Interviewer: The target is a SPOR domain-containing protein from unclassified Caudoviricetes: MSAKAKATMSRREELRIRERAVCMVYLDTEDVASRSAVERKFIRRQAKRHYKLDHARQHPFVVEFRTDAWDDQYWMMSTKSFRSERSADRAAEKLRKVGLSAVVIDNPLYVG

The starting nanobody, numbered sequentially, is: EVQLVESGGGLVQAGGSLRLSCVASGIDIEDDLLAWYRQPPGNERDWVATIIDGGTIYADSVKGRFTVSRDNAKNTLYLQMNSLEPEDTATYYCWDFDDDIWGQGTLVTVSS

The two are predicted to dock like this:
Amino acid sequence: MSAKAKATMSRREELRIRERAVCMVYLDTEDVASRSAVERKFIRRQAKRHYKLDHARQHPFVVEFRTDAWDDQYWMMSTKSFRSERSADRAAEKLRKVGLSAVVIDNPLYVG
Amino acid sequence: EVQLVESGGGLVQAGGSLRLSCVASGIDIEDDLLAWYRQPPGNERDWVATIIDGGTIYADSVKGRFTVSRDNAKNTLYLQMNSLEPEDTATYYCWDFDDDIWGQGTLVTVSS
């Protein structure tokens, strides 16, 4: 996106850009429209979460999570990041206590 | 600012029903991971139920009796509680994991 387009970009347009990026990372294509209904739902959910994370203060760690009730294998990312591995571990444990699988990973948006 | 407000608590006899509401303001709760917790008098908060886009998960103690649902148009989370028992007496809280916010709670008292 050009700097001009980025400066005036709506939330909807930002989300569409993130959807293509998610599709590329997980499915090796930017062609969101051709994905299955299950894949498109994952892409939309993950893009919304990345949007929230990108607009939050960045720290070194994030949490990924999923539920066994989902018939997909994709992990969702937390919408906030954590200053320490210990605080991320506590957040992951809260998710486990509400019936989810959760893991701590490095925040890909953290620059240091 | 972001706020969750629970309501619908009260006094009910064993075997009765209540529907709790949690109204969100300042955020759109569509696609968020949301949960209900309860805090019995003199005890710690216990997880009750979780809703996320892809499913619902219940604590064993409430499974089959409680139903969590979401009305995105009203930005509201619900907990329908049926077949209430005295052990269900607690202050009930809603929690949004994505924004890490809690409501103030609503008291449910179940008399025998």
């Amino acid at each position: 996106m050009s700097a001009k387009a980025k400066a005036t970009m709506s939330r909807r347009e930002e989300l569409r850009i993130r959807e293509r990026a998610v599709c590329m990372v997980y499915l090796d294509t930017e062609d969101v429209a051709s994905r299955s209904a299950v894949e498109r739902k994952f892409i939309r959910r993950q893009a919304k979460r990345h949007y929230k994370l990108d607009h939050a203060r960045q720290h070194p760690f994030v949490v990924e999570f999923r539920t066994d009730a989902w018939d997909d294998q994709y992990w969702m990312m937390s919408t906030k990041s954590f200053r320490s591995e210990r605080s991320a571990d506590r957040a992951a444990e809260k998710l486990r206590k509400v019936g989810l699988s959760a893991v701590v990973i490095d925040n890909p948006l953290y620059v240091g | 600012e972001v706020q969750l407000v629970e309501s619908g608590g009260g006094l009910v006899q064993a075997g009765g029903s209540l529907r709790l509401s949690c109204v969100a303001s300042g955020i759109d709760i569509e696609d968020d991971l949301l949960a209900w917790y309860r805090q019995p008098p003199g005890n710690e908060r216990d997880w009750v139920a979780t809703i996320i886009d892809g499913g619902t998960i219940y604590a064993d103690s409430v499974k089959g009796r409680f139903t969590v649902s979401r009305d995105n148009a009203k930005n509201t989370l619900y907990l329908q509680m049926n077949s209430l028992e005295p052990e269900d007496t607690a202050t009930y809280y809603c929690w949004d994991f994505d924004d890490d916010i809690w409501g103030q709670g609503t008291l449910v008292t179940v008399s025998s």

Designer: Every structure and outcome here is a computed prediction, not a laboratory measurement.

Interviewer: The first trial changes the binder's Ile57 to Tyr and Phe97 to Pro. What happens?

Designer: The pair is predicted to destabilize the complex greatly. Ile57 in CDR2 rests against the target's Gly99 and Leu100, and Phe97 in CDR3 against its Ser78 and Leu95. The variant has no reliable placement, and either mutation could spoil that fit.

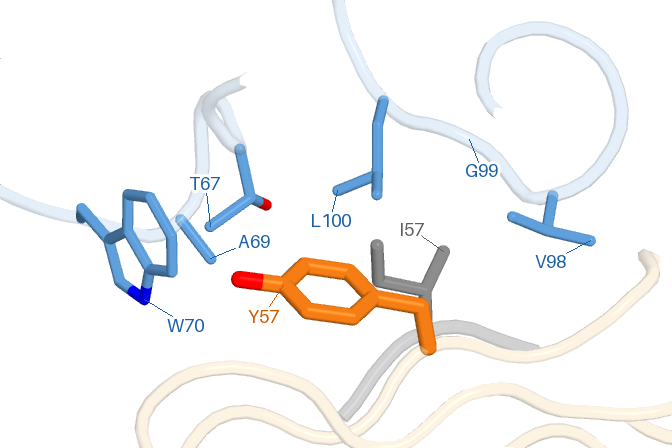
Ile57 to Tyr on the earlier pose near Gly99 and Leu100, with the old side chain gray, the new orange and target residues blue. Here and below, any dashes link polar atoms that lie close in one sampled model; only those that persist from model to model count as bonds in the text.

Interviewer: What about Asp31 to Tyr with Asp98 to Tyr?

Designer: Destabilization is predicted. Asp31 in CDR1 forms a salt bridge with the target's Lys48, and Asp98 in CDR3 with its Arg49. The variant's position is uncertain, but tyrosine lacks the negative charge those pairings need.

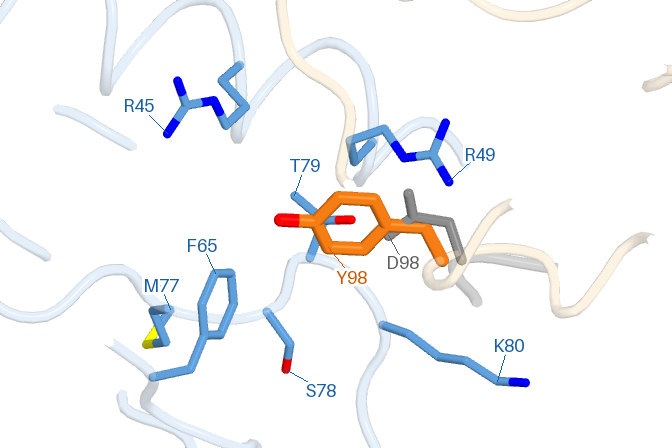
Asp98 to Tyr near the target's Arg49 and Thr79.

Interviewer: And Ile52 to Val alone?

Designer: Predicted stability is essentially unchanged. The smaller CDR2 side chain keeps the target's Phe65 and trades Trp70 for Met76. The binder shifts, its Glu30 gaining a salt bridge with target Arg45 while its Asp32 loses one with Lys52, perhaps an even exchange. The starting sequence remains the best design so far.

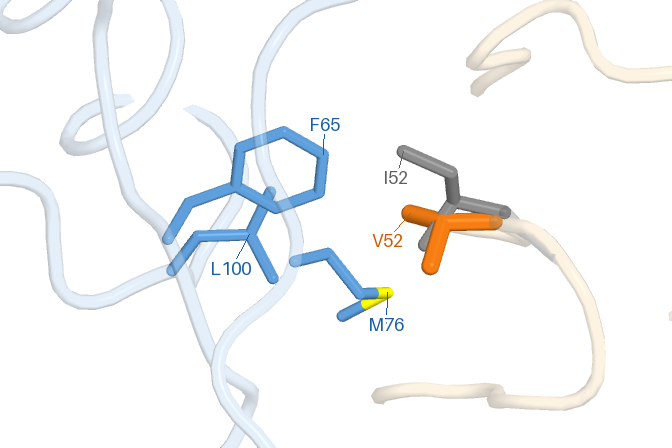
Ile52 to Val near the target's Phe65 and Met76, with the old binder laid onto the new pose.

Interviewer: Suppose we combine Ile52 to Ser, Asp98 to Asn and Asp100 to Tyr?

Designer: These are predicted to destabilize the complex severely, leaving no dependable pose. Serine offers little nonpolar surface to the target's Phe65 and Trp70, and the CDR3 mutations remove the charges facing its Arg49 and Lys80. Any of these could contribute.

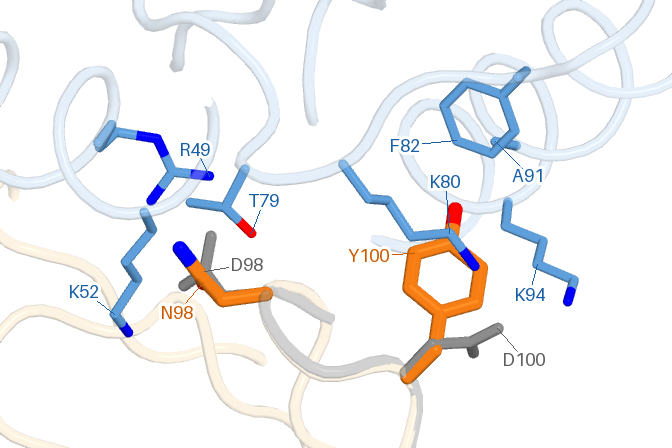
Asp100 to Tyr and Asp98 to Asn on the earlier pose, near the target's Lys80 and Arg49.

Interviewer: How does Asp98 to Leu fare by itself?

Designer: It is predicted to destabilize the complex. Asp98 pairs with the target's Arg49 and hydrogen-bonds through its backbone to Thr79. Leucine's contacts cannot be assigned, but a greasy side chain probably suits this charged, polar spot poorly.

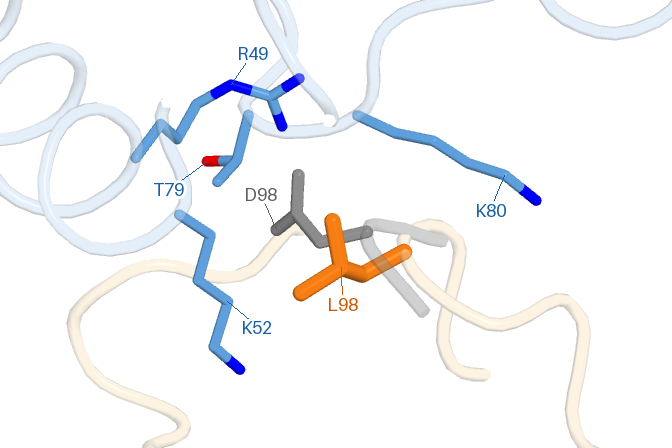
Asp98 to Leu near the target's Arg49 and Thr79.

Interviewer: Next come Thr50 to Arg, Asp53 to Thr and Asp99 to Pro.

Designer: The prediction is a large destabilization. In CDR2, Thr50 hydrogen-bonds to the backbone of target Val98, and Asp53 pairs with Arg45; Asp99 in CDR3 only grazes the target's Lys52. With no clear pose, crowding by arginine, lost charge and a proline-stiffened loop all remain possible causes.

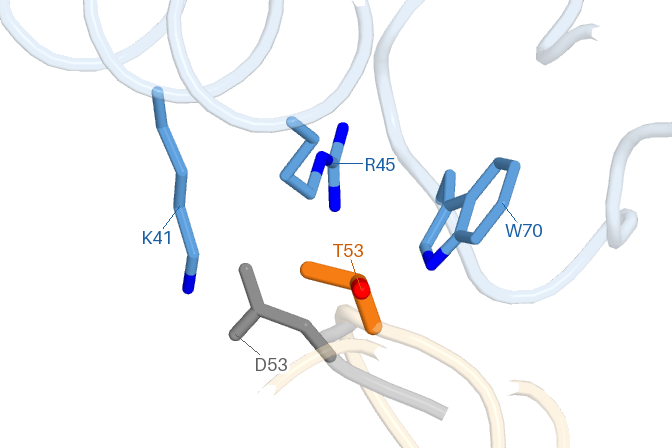
Asp53 to Thr on the earlier pose, near the target's Arg45 and Trp70.

Interviewer: What follows from Asp31 to Asn, Asp53 to Glu and Phe97 to His?

Designer: The complex is predicted to be about as stable as before. Asn31 lets go of the target's Lys48, Glu53 leaves Arg45 and just brushes Met76, and His97 still meets Leu95. As the binder shifts, its Glu30 takes up target Arg45 and its Asp28 backbone bonds to Lys48, which may compensate.

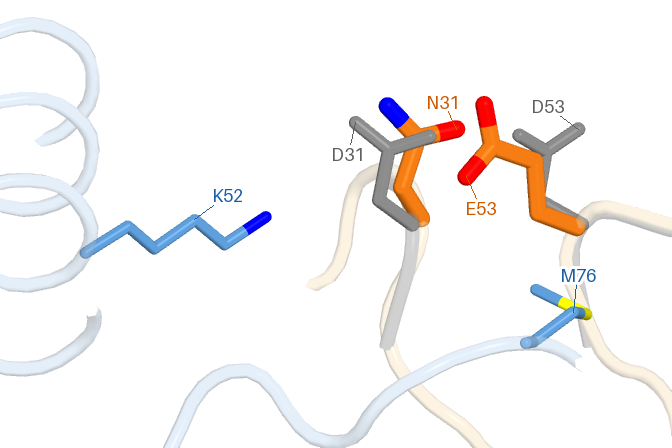
Asp53 to Glu and Asp31 to Asn near the target's Met76 and Lys52, with the old binder laid onto the new pose.

Interviewer: And Asp100 to Trp?

Designer: That mutation is predicted to destabilize the complex. It replaces the salt-bridge partner of the target's Lys80 with a bulky, neutral ring. The resulting pose is unresolved, so either size or lost charge could be responsible.

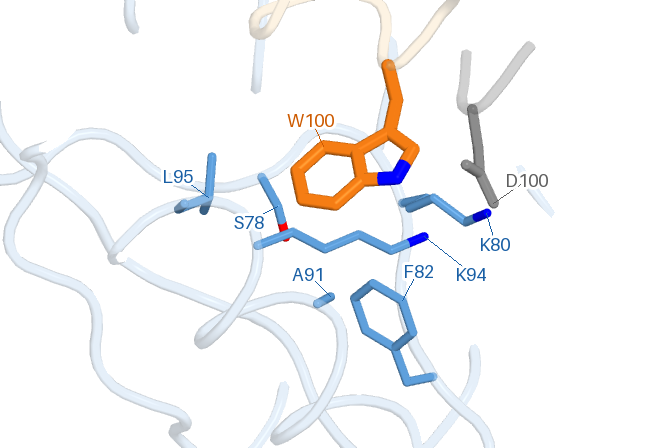
Asp100 to Trp near the target's Lys80 and Lys94.

Interviewer: What if Thr50 to Ala accompanies Asp100 to Arg?

Designer: Predicted stability falls, and the binder has no trustworthy placement. Alanine lacks the hydroxyl that bonds to the target's Val98 backbone, while arginine brings positive charge toward its Lys80. Repulsion is plausible, though this trial cannot isolate it.

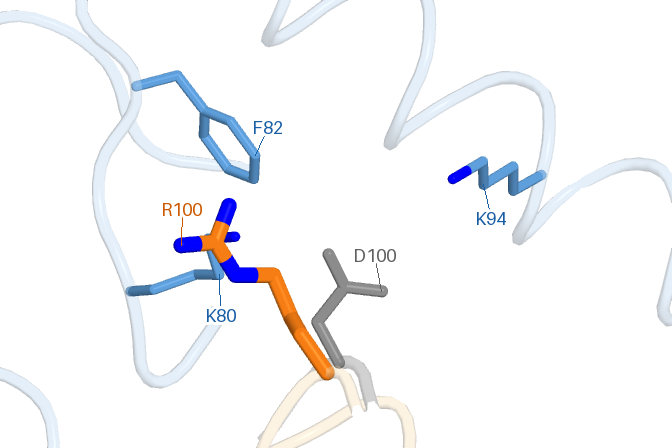
Asp100 to Arg on the earlier pose, near the target's Lys80 and Lys94.

Interviewer: What does Phe97 to Gly do?

Designer: On its own, it is predicted to destabilize the complex sharply, with no settled pose. Glycine removes the ring lying against the target's Ser78 and Leu95 and may loosen CDR3. Since the histidine variant holds up, a ring here seems valuable.

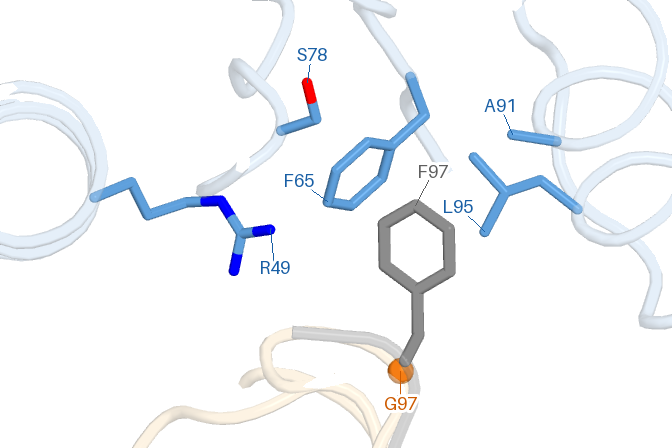
Phe97 to Gly on the earlier pose, near the target's Ser78 and Leu95.

Interviewer: How about Asp28 to Ser, Thr50 to Val and Gly54 to Ala?

Designer: They leave predicted stability about level, so the starting design stays. Ser28 in CDR1 is peripheral, like the aspartate before it. Val50 swaps the hydrogen bond to target Val98 for nonpolar contact, and Ala54 in CDR2 loses glycine's backbone bond to Trp70. In the shifted pose, the binder's Asp32 switches from target Lys52 to Lys48.

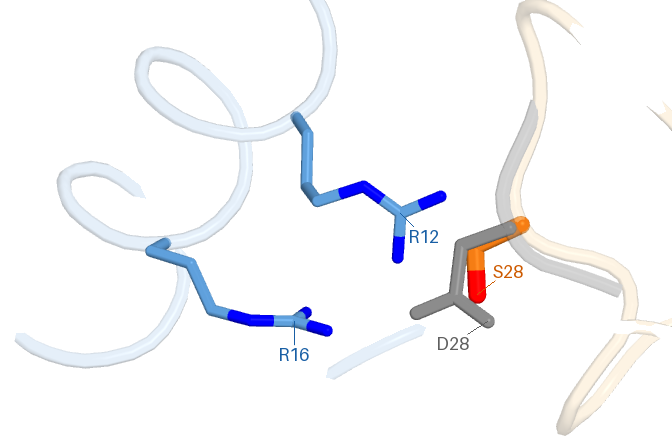
Asp28 to Ser near the target's Arg12 and Arg16, with the old binder laid onto the new pose.

Interviewer: And Trp95 to Phe with Asp98 to Asn?

Designer: Together they are predicted to destabilize the complex strongly. Trp95 in CDR3 leans on the target's Lys94, and phenylalanine offers less surface. Asparagine keeps aspartate's shape without its charge for target Arg49. The pose is undetermined, and the effects cannot be separated.

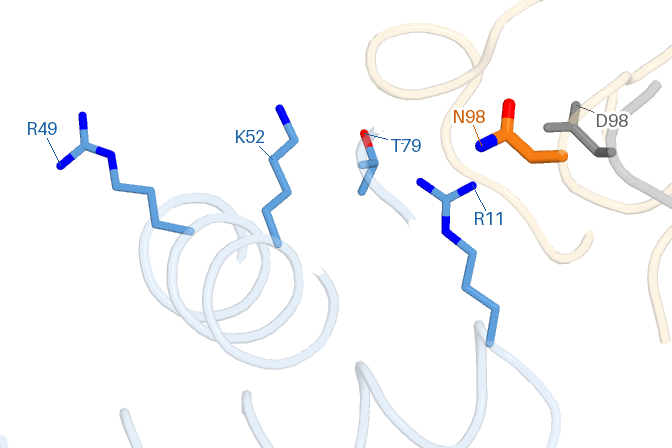
Asp98 to Asn near the target's Arg49 and Thr79.

Interviewer: What comes of Asp53 to Tyr?

Designer: It is predicted to stabilize the complex, and this becomes the best design so far. Aspartate's salt bridge to target Arg45 and backbone bond to Trp70 give way to a ring nestled against Lys41, Arg45 and Trp70. Lysine and arginine have long stems that suit aromatic faces. That contact apparently outweighs the losses, which include binder Asp100's bridge to target Lys80.

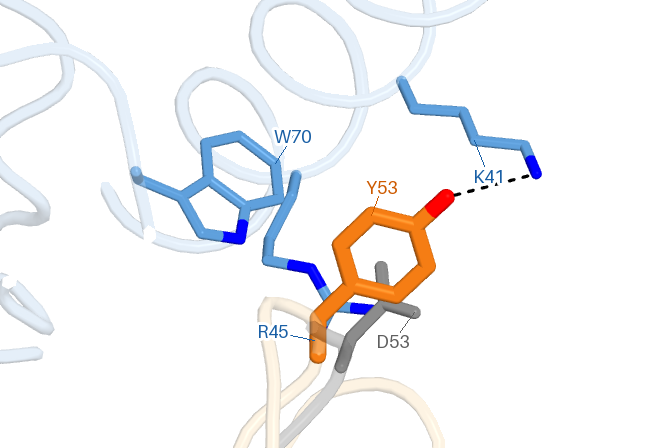
Asp53 to Tyr near the target's Lys41, Arg45 and Trp70.

Interviewer: On that design, what about Ile52 to Val with Phe97 to Trp?

Designer: Further stabilization is predicted, and both are carried forward. Val52 keeps the target's Phe65 but drops Thr67 and Met76. Phe97 by now touches the target's Ala91 and Leu95; tryptophan adds Ser78, Lys80 and Phe82, with hydrogen bonds to Lys80 and the Ala91 backbone. Valine alone changed little earlier, which hints at the larger ring, but the pose also shifts and the credit is uncertain.

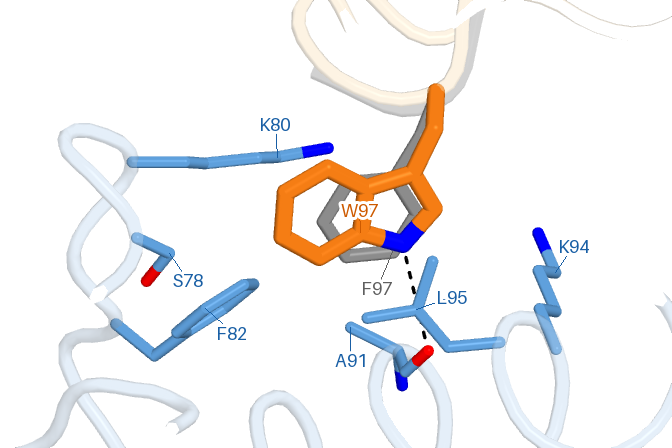
Phe97 to Trp near the target's Phe82, Ala91 and Leu95, with the old binder laid onto the new pose.

Interviewer: Then Gly26 to Lys, Ile29 to Leu and Asp100 to Thr?

Designer: This set is predicted to destabilize the complex greatly and is dropped. In CDR1, Gly26 bonds through its backbone to target Arg16, and Ile29 skims Lys48. Asp100 now pairs with the target's Lys94. No credible pose emerges, but adding positive charge and removing negative charge may both suit this basic surface badly.

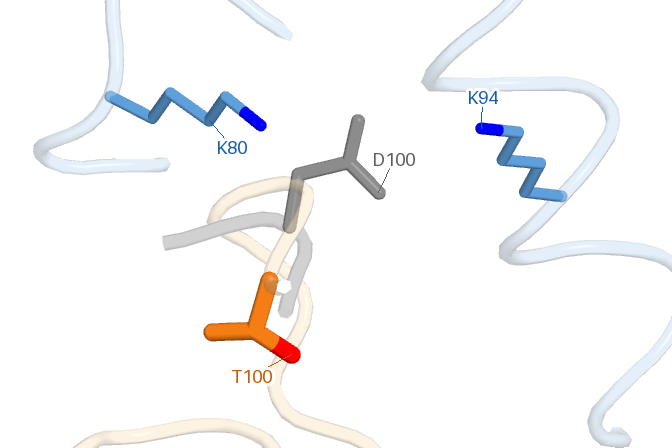
Asp100 to Thr on the earlier pose, near the target's Lys80 and Lys94.

Interviewer: What about Asp32 to Glu, Gly54 to Asp and Asp98 to Glu?

Designer: They are predicted to stabilize the complex greatly, and all are kept. Glu32 in CDR1 gives up aspartate's bridges to target Lys48 and Lys52, which the binder's Asp31 takes over as the pose shifts. Gly54 had no lasting contact, whereas Asp54 pairs with the target's Lys41 and Arg45. Position 98 leaves target Lys52 and Lys80, with the longer glutamate reaching Arg49 and hydrogen-bonding to Thr79. Better charge matching is a likely explanation, though no mutation is isolated.

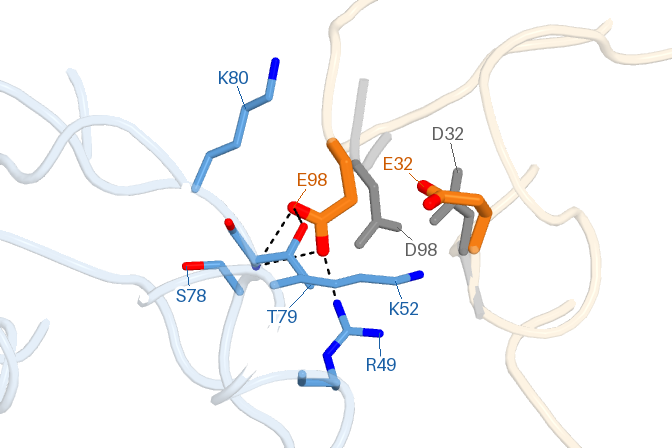
Asp98 to Glu and Asp32 to Glu near the target's Arg49, Lys52 and Thr79, with the old binder laid onto the new pose.

Interviewer: Which design is best overall?

Designer: This last one, predicted to form a far more stable complex than the start, with a confidently modelled interface. It carries Asp32 to Glu, Ile52 to Val, Asp53 to Tyr, Gly54 to Asp, Phe97 to Trp and Asp98 to Glu: EVQLVESGGGLVQAGGSLRLSCVASGIDIEDELLAWYRQPPGNERDWVATIVYDGTIYADSVKGRFTVSRDNAKNTLYLQMNSLEPEDTATYYCWDWEDDIWGQGTLVTVSS

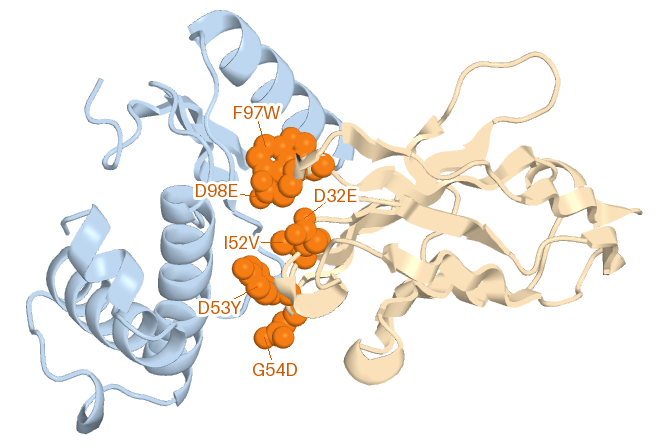
The final complex, with the target pale blue, the binder pale orange and the changed side chains as orange spheres.

Interviewer: So what does this target want from a binder?

Designer: The predictions favor a nonpolar center bordered by acids. Binder position 97 suits a large aromatic against the target's Phe65, Ala91 and Leu95, and position 53 a tyrosine against its Arg45 and Trp70. The binder's Leu33, Val52, Ile57, Trp95 and framework Tyr37 and Trp47 cover the patch around target Phe65, Val98 and Leu100.

Around that, acids at binder positions 31, 54 and 98 meet the target's Lys41, Arg45, Lys48, Arg49 and Lys52, while those at 99 and 100 meet its Lys80 and Lys94. The predictions argue against stripping the ring from 97, putting leucine at 98 or placing tryptophan at 100. Neutralizing 98 and adding positive charge also look unfavorable, though the wider evidence for both comes from combined mutations.